Q: What surface does this nanobody cover on its target, a DUF4440 domain-containing protein from Alphaproteobacteria?

Target: MSVDIRPAILEMEQRRCAAMLSNDTRMLEQLLDTRLRFHHATGAVDDKPAYLTKMAAGRIAYVSISWTEEVVTELGKDAAVLTGRMATNVRVDGTEKHLDNRVCEVWSAQSGTWQLVVFQSTPVIQA

Starting binder: QVQLVESGGALVQPGGSLRLSCAASGFTSSISAMRWYRQAPGKEREWVAGISSGTGSTSYEDSVKGRFTISRDDARNTVYLQMNSLKPEDTAVYYCAAIRVPRGRILRAYEYWGQGTQVTVSS

Predicted structure:
């Protein structure tokens, strides 16, 4: 019987979000693939060293993160896509901001553990 | 009853050192991180340093990096802030905070605060 990838991916994403909230950059290093491309809603793209440096600097404090509409699409045994909606409250230099994005994540198990390879967010805008 | 008690604040000359302590008690579930904040007169409280409970990873605000070191003593349930090369601009009330992130559909950082300890850097 094949292993159900959906619970594994959702557990890894919950760990990633909790690490963001606690500024656990060593845990983030374990969850992020060396090939990371983190596409911010602004259009800025970070690789893994740049993303980790921003988190370690402490100027961004996540307050809350919630997921809805989670869909995990298996791409064989060692790759998966997670999509859904991610609402985030964050303080940047003391100013609280609310983000509401549709998110696409690519996860890989090629290293022997599930790691995030691509993060892409698109702001939800009511037309 | 959750309690955080800071100590170690003092008057010190520029270039001096201080070690702040924060003792935590009364938590019924795990603490996810411990943080130090500071608030100078007339200014907003700002984040200074943090240490995660999981991996023990540390993070620092840019102006204190290389001068301040946060550490934990798990046996005493205490976090420390070693402050070296102190400058007048480090003058502030320093607050300890504990952060809990319970598992759930909504992940939220719940913050618990101490009462603060005064650090004054002056000639």
């Amino acid at each position: 019987m094949s292993v159900d990838i959906r619970p594994a991916i959702l557990e890894m994403e919950q760990r990633r979000c909790a690490a963001m909230l606690s500024n656990d950059t060593r845990m983030l290093e374990q969850l992020l693939d060396t090939r990371l491309r983190f596409h911010h809603a602004t259009g800025a793209v970070d690789d893994k060293p740049a993303y980790l440096t921003k988190m370690a600097a402490g100027r961004i404090a996540y307050v809350s993160i919630s997921w809805t509409e989670e869909v995990v699409t298996e791409l064989g045994k060692d790759a998966a896509v997670l999509t859904g909606r991610m609402a985030t409250n964050v303080r940047v230099d003391g100013t609280e901001k609310h983000l509401d994005n549709r998110v696409c994540e690519v996860w890989s198990a090629q290293s022997g553990t599930w790691q995030l390879v691509v993060f892409q967010s698109t702001p939800v805008i009511q037309a | 009853q959750v309690q955080l008690v800071e100590s170690g604040g003092a008057l010190v000359q520029p270039g001096g050192s201080l070690r702040l302590s924060c003792a935590a008690s009364g938590f019924t579930s795990s603490i996810s991180a411990m943080r130090w904040y500071r608030q100078a007169p007339g200014k907003e409280r700002e984040w200074v340093a943090g240490i995660s409970s999981g991996t023990g990873s540390t993070s620092y605000e840019d102006s204190v990096k290389g001068r301040f070191t946060i550490s934990r003593d798990d046996a005493r349930n205490t976090v420390y802030l070693q402050m070296n090369s102190l400058k007048p601009e480090d003058t502030a009330v320093y607050y300890c905070a504990a952060i809990r992130v319970p598992r759930g559909r909504i992940l939220r950082a719940y913050e618990y605060w101490g009462q603060g300890t005064q650090v004054t850097v002056s000639s």

A: It covers a helix, nearby loops and a strand edge that pairs with the binder's CDR3. Structures and binding outcomes alike are computed here, not measured. Numbering is sequential along each chain, with no antibody scheme.

Q: The first mutant carries S57A, V101I and L107M. In CDR2, S57 hydrogen-bonds to target D24 and T25. In CDR3, V101 touches target A18 and L21, and L107 touches Q14, C17 and L21. What is the expected outcome?

A: Binding is likely improved, making this the incumbent, the best design so far and the base for further swaps. A57 rests against target D24 and R26, I101 against L21 and S22, and M107 against C17, A18 and L21, keeping its backbone bond to I65. A better nonpolar fit may outweigh the lost hydrogen bonds, but no single swap can take the credit.

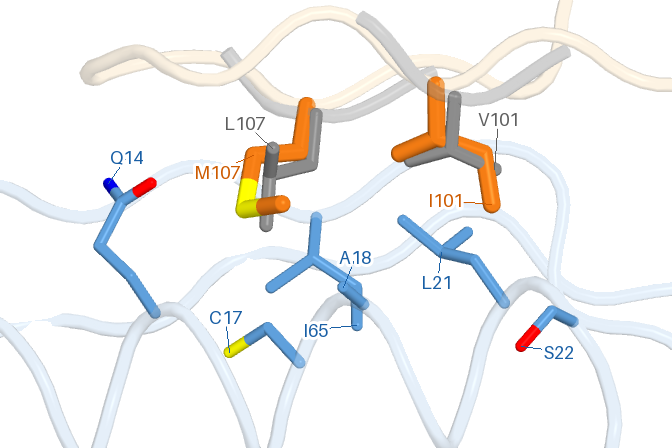
L107M and V101I near target C17, A18, L21 and S22, with old side chains gray, new ones orange and target residues blue. Only one of the repeated predictions is pictured each time, with dashes for its possible hydrogen bonds; the text counts only contacts that most of the models share.

Q: S52 in CDR2 hydrogen-bonds to target D24. With S52A, would the complex be more or less stable?

A: More stable, by prediction, so the swap is kept. Alanine still sits against D24 without the bond. Perhaps the hydroxyl does not repay the cost of shedding its water.

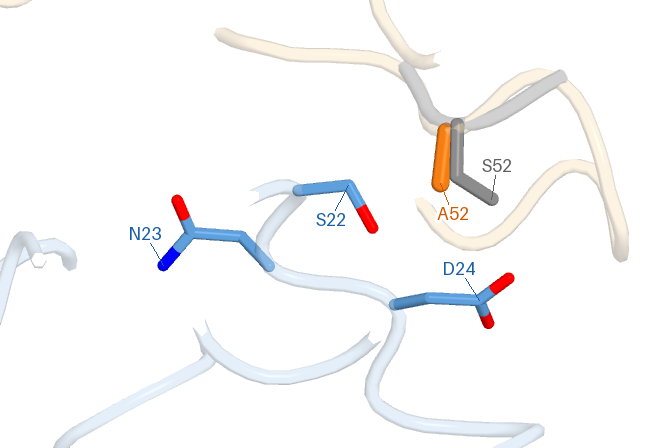
S52A beside target S22, N23 and D24.

Q: S59 in CDR2 touches target A56. If the binder carried S59I, would binding get stronger?

A: No, predicted binding stays about the same, and S59 remains. Isoleucine adds contact with target N23, while binder Y60 loses its backbone bond to target A56. These changes may cancel.

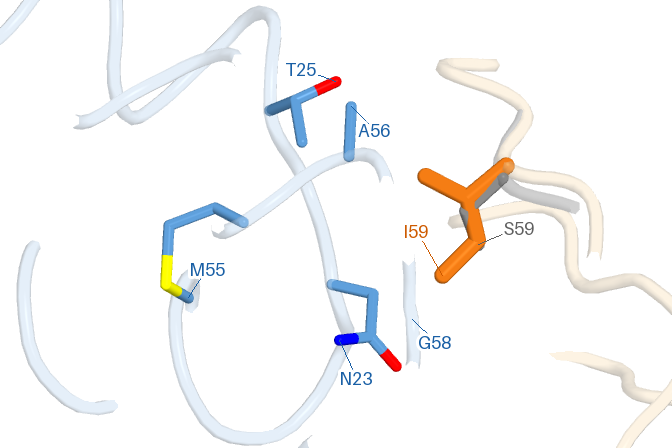
S59I near target N23 and A56.

Q: T55 in CDR2 hydrogen-bonds to target D24 and R26, and R103 in CDR3 forms a salt bridge with target E11. Is binding diminished by T55H with R103L?

A: Yes, predicted binding is greatly diminished, and the incumbent stands. H55 keeps target R26 but loses D24 and M27, while L103 touches only Q14. Either loss could matter, and a new salt bridge from binder D62 to target R59 apparently cannot compensate.

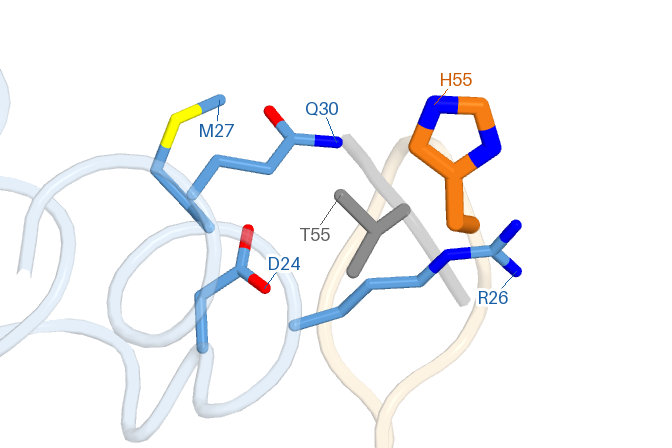
T55H near target D24, R26 and M27.

Q: R35 in CDR1 hydrogen-bonds to target L21 and N23, I101 touches L21 and S22, and A109 in CDR3 pairs backbones with target V63. How does a mutant with R35N, I101Y and A109M fare?

A: Far worse in prediction, so it is dropped. Its placement on the target is too uncertain to read contacts or single out a cause.

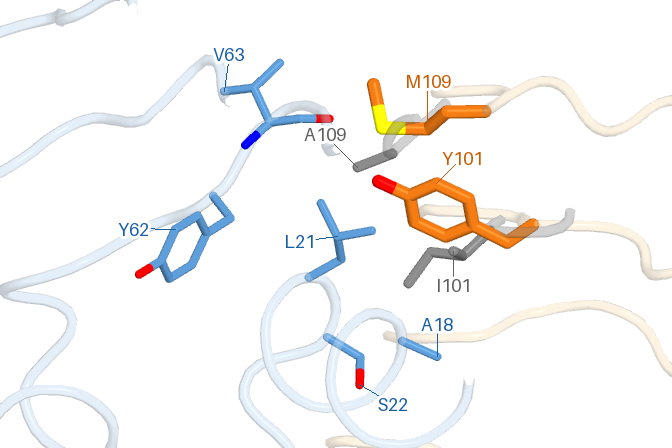
I101Y and A109M laid onto the earlier design's pose, near target L21, S22 and V63.

Q: S30 in CDR1 has no lasting target contact, and G54 in CDR2 grazes target D24. Do S30I and G54L cost anything?

A: No, the mutant gains predicted binding and becomes the incumbent. L54 meets target M27, although binder T55 loses its backbone bond to D24. I30 finds no steady partner, so the hydrophobic leucine-methionine contact is the likelier explanation, though neither swap is tested alone.

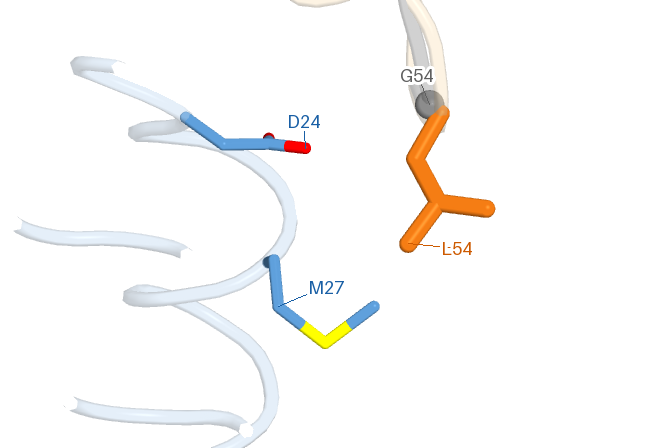
G54L beside target D24 and M27.

Q: Binder A57 lies against target D24, T25 and R26, while R103 pairs with target E11. What is expected of A57H with R103T?

A: Binding is likely much impaired, and neither swap is kept. No reliable bound arrangement emerges. Histidine may crowd a snug site, and threonine cannot form the salt bridge, but these reasons are inferences.

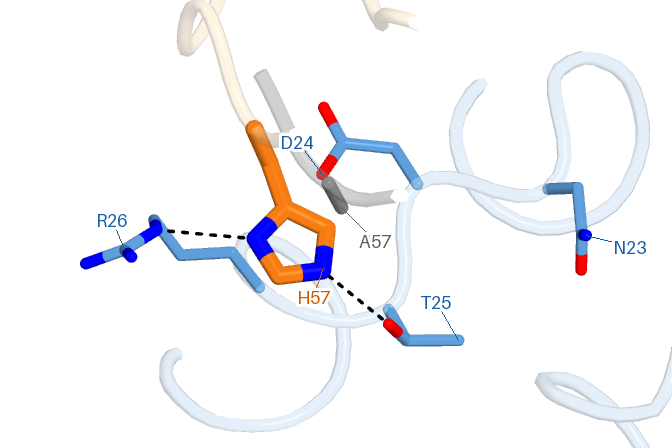
A57H near target D24, T25 and R26.

Q: I106 in CDR3 rests on target S66. Would I106V make the complex more or less stable?

A: About equally stable as modelled, so I106 stays. Valine still reaches S66, suggesting that isoleucine's extra carbon contributes little.

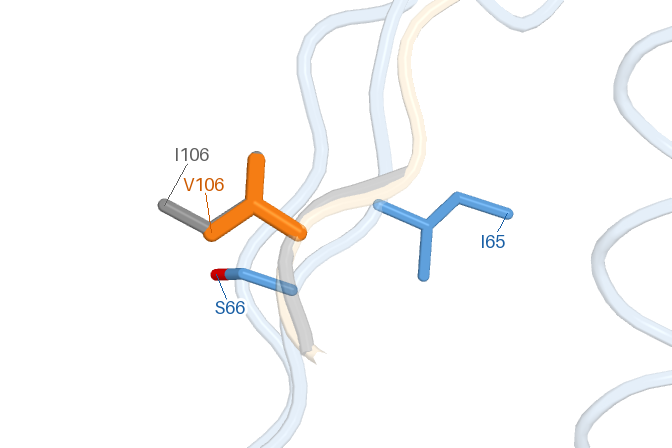
I106V beside target I65 and S66.

Q: R35 bonds to target L21 and N23, while R105 in CDR3 bonds to target W67 and pairs with E70. Would R35Y with R105N strengthen binding?

A: No, it is predicted to weaken sharply, and both arginines stay. Y35 bonds to the backbone of target S22 instead. N105 keeps the backbone pairing with W67 but loses the side-chain bond and salt bridge. Arginine's reach and charge may matter at either site.

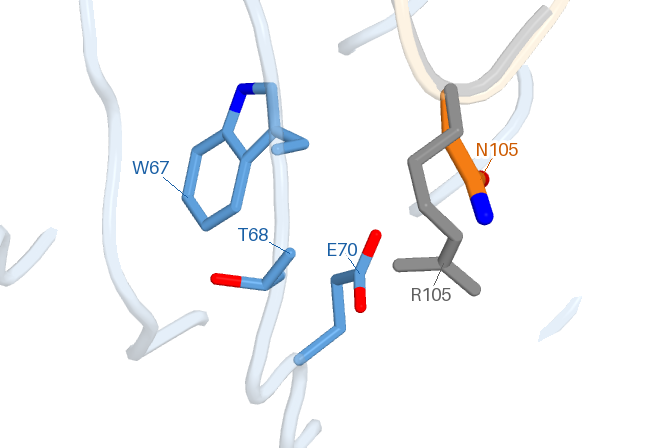
R105N near target W67, T68 and E70.

Q: L54 touches target M27, S59 touches A56, and R103 pairs with E11. Is binding diminished with L54V, S59A and R103S?

A: Yes, heavily in the prediction, so the incumbent holds. A59 retains its contact, but V54 only brushes target D24 and M27, and S103 loses E11 and scarcely reaches Q14. The shorter side chains at 54 and 103 plausibly fall short of their partners.

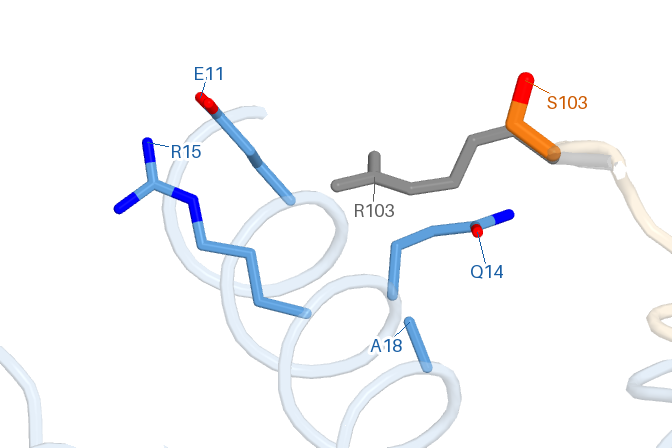
R103S near target E11, Q14 and R15.

Q: In CDR3, I101 covers target L21 and S22, R103 pairs with E11, and the G104 backbone bonds to Q14. How do I101W, R103Q and G104S fare together?

A: Far worse by computation, and none is adopted. W101 and Q103 have no lasting contacts, and S104 merely grazes target Q14. Binder R105 also loses its backbone pairing with target W67, and I106 leaves S66, suggesting that much of the loop is displaced.

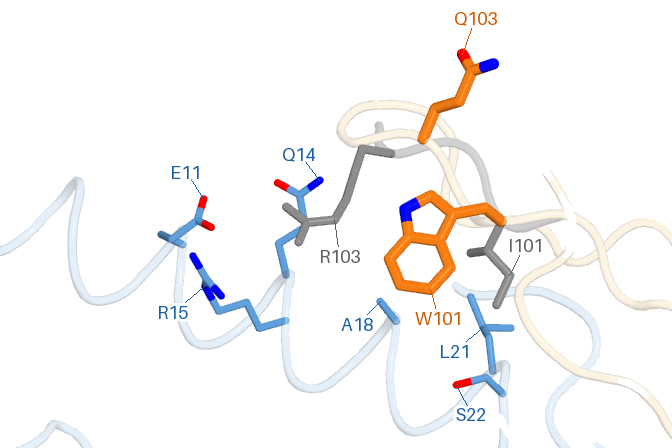
R103Q and I101W near target E11, Q14, L21 and S22.

Q: S32 in CDR1 only brushes target S22. Does S32D cost any binding?

A: No, predicted binding holds, though the incumbent is unchanged. Aspartate makes the same glancing contact, so the added charge probably sits at the rim, where water can reach it.

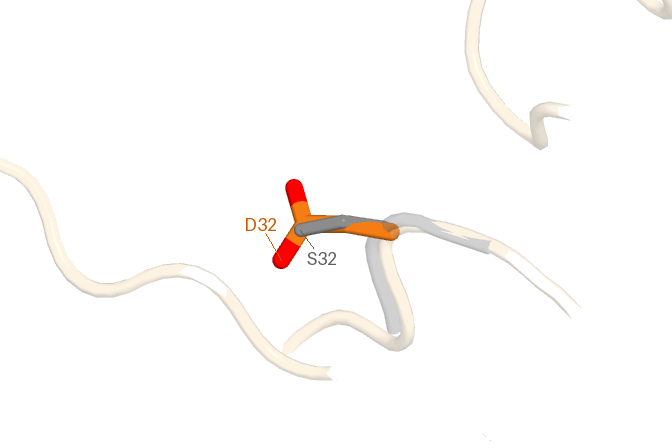
S32D, with no target residue close enough to be drawn.

Q: With R35 bonding to target L21 and N23, and S59 against target A56, what is the forecast for R35K plus S59R?

A: Binding is likely severely impaired, and the mutant is set aside. The binder's new R59 bonds to target N23, but K35 hardly reaches it. Binder A33 loses target S22, and framework W47 loses target A57 and G58. Lysine may not reproduce arginine's hydrogen bonds, or the bulk at 59 may push the surfaces apart.

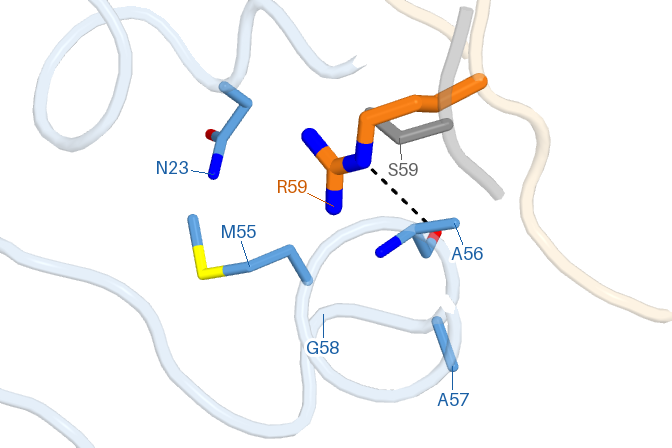
S59R near target N23, A56, A57 and G58.

Q: T58 in CDR2 grazes target T25, and I99 in CDR3 has no steady target contact. Would T58P with I99V make the complex more or less stable?

A: More stable in the model, and both join the incumbent. P58 only skims target T25 and R26, and V99 still has no partner, so the contacts do not explain the gain. Proline might help hold CDR2 in shape.

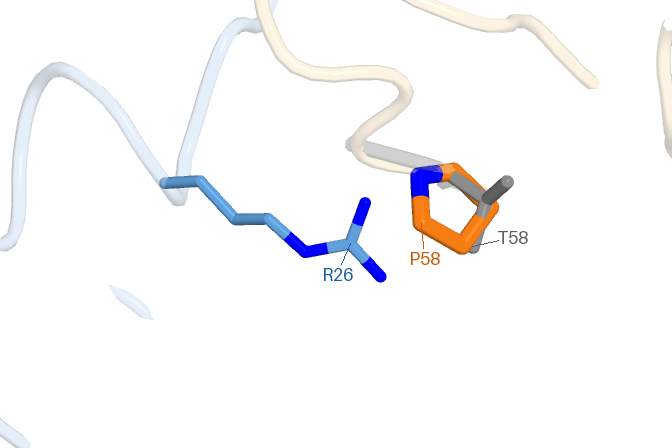
T58P beside target R26.

Q: S32 brushes target S22, S59 touches A56, and G104 bonds to Q14. Would S32L, S59E and G104K make binding stronger?

A: No, it is expected to weaken greatly, so they are discarded. The mutant has no trustworthy position on the target. Replacing glycine may strain CDR3, but the other swaps could also be responsible.

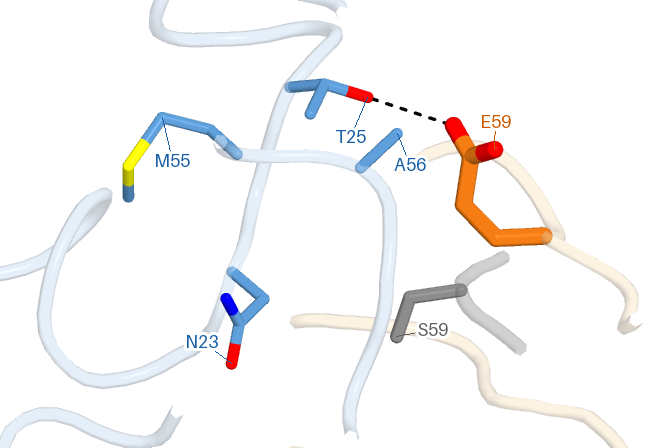
S59E near target N23, M55 and A56.

Q: Again starting from S59 against target A56, is binding diminished by S59H alone?

A: Yes, predicted binding is diminished, and serine stays. Histidine keeps target A56 and adds a hydrogen bond to the N23 backbone, while binder Y60 loses its bond to A56. S59I loses that bond without a net penalty, so the loss alone is no explanation. The rigid, polar ring may fit less comfortably.

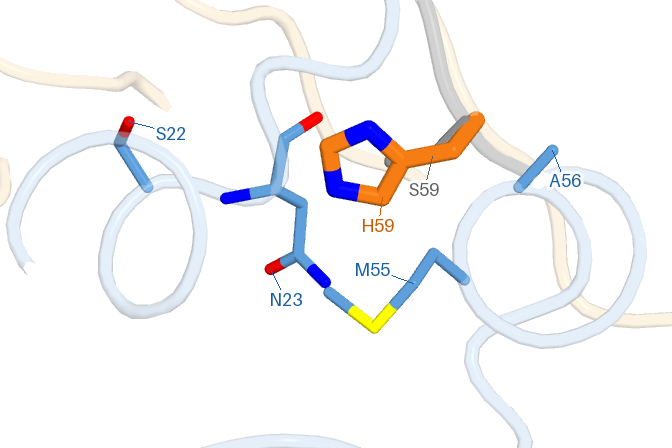
S59H near target N23 and A56.

Q: Which design is best overall?

A: The incumbent carrying S30I, S52A, G54L, S57A, T58P, I99V, V101I and L107M. It is predicted to bind far better than the start, with a confidently modelled interface.

Final binder: QVQLVESGGALVQPGGSLRLSCAASGFTSIISAMRWYRQAPGKEREWVAGIASLTGAPSYEDSVKGRFTISRDDARNTVYLQMNSLKPEDTAVYYCAAVRIPRGRIMRAYEYWGQGTQVTVSS

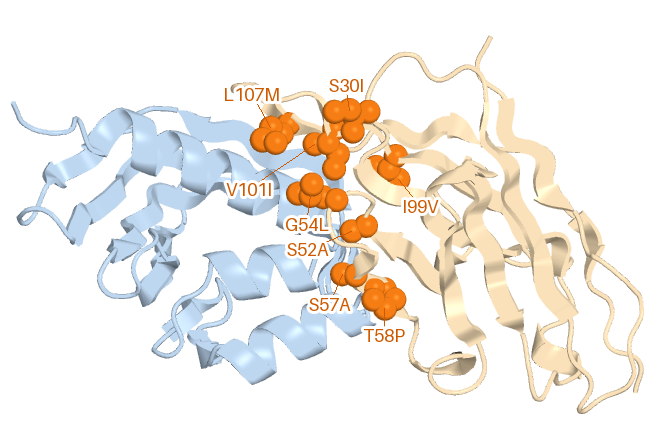
The final complex, with the target pale blue, the binder pale orange and side chains that differ from the start as orange spheres.

Q: What does this target want from a binder?

A: The predictions favor nonpolar contacts around retained polar anchors. On the binder, that means I101 and M107 around target L21, small alanines at 52 and 57 against target D24, and L54 reaching target M27. Among these, only S52A is shown to help on its own.

The apparent anchors are binder R35 at the target's L21 backbone, T55 at D24 and R26, R103 at E11, and G104 at Q14. The backbones of binder R105, M107 and A109 pair with the target strand, while framework W47, Y60 and D62 hold target residues 56 to 59.

The predictions tolerate binder D32, I59 or V106, but disfavor H59. They also argue against replacing R35, R103 or G104, and more tentatively T55 or R105: every mutant that does so fares far worse, though always with other swaps alongside.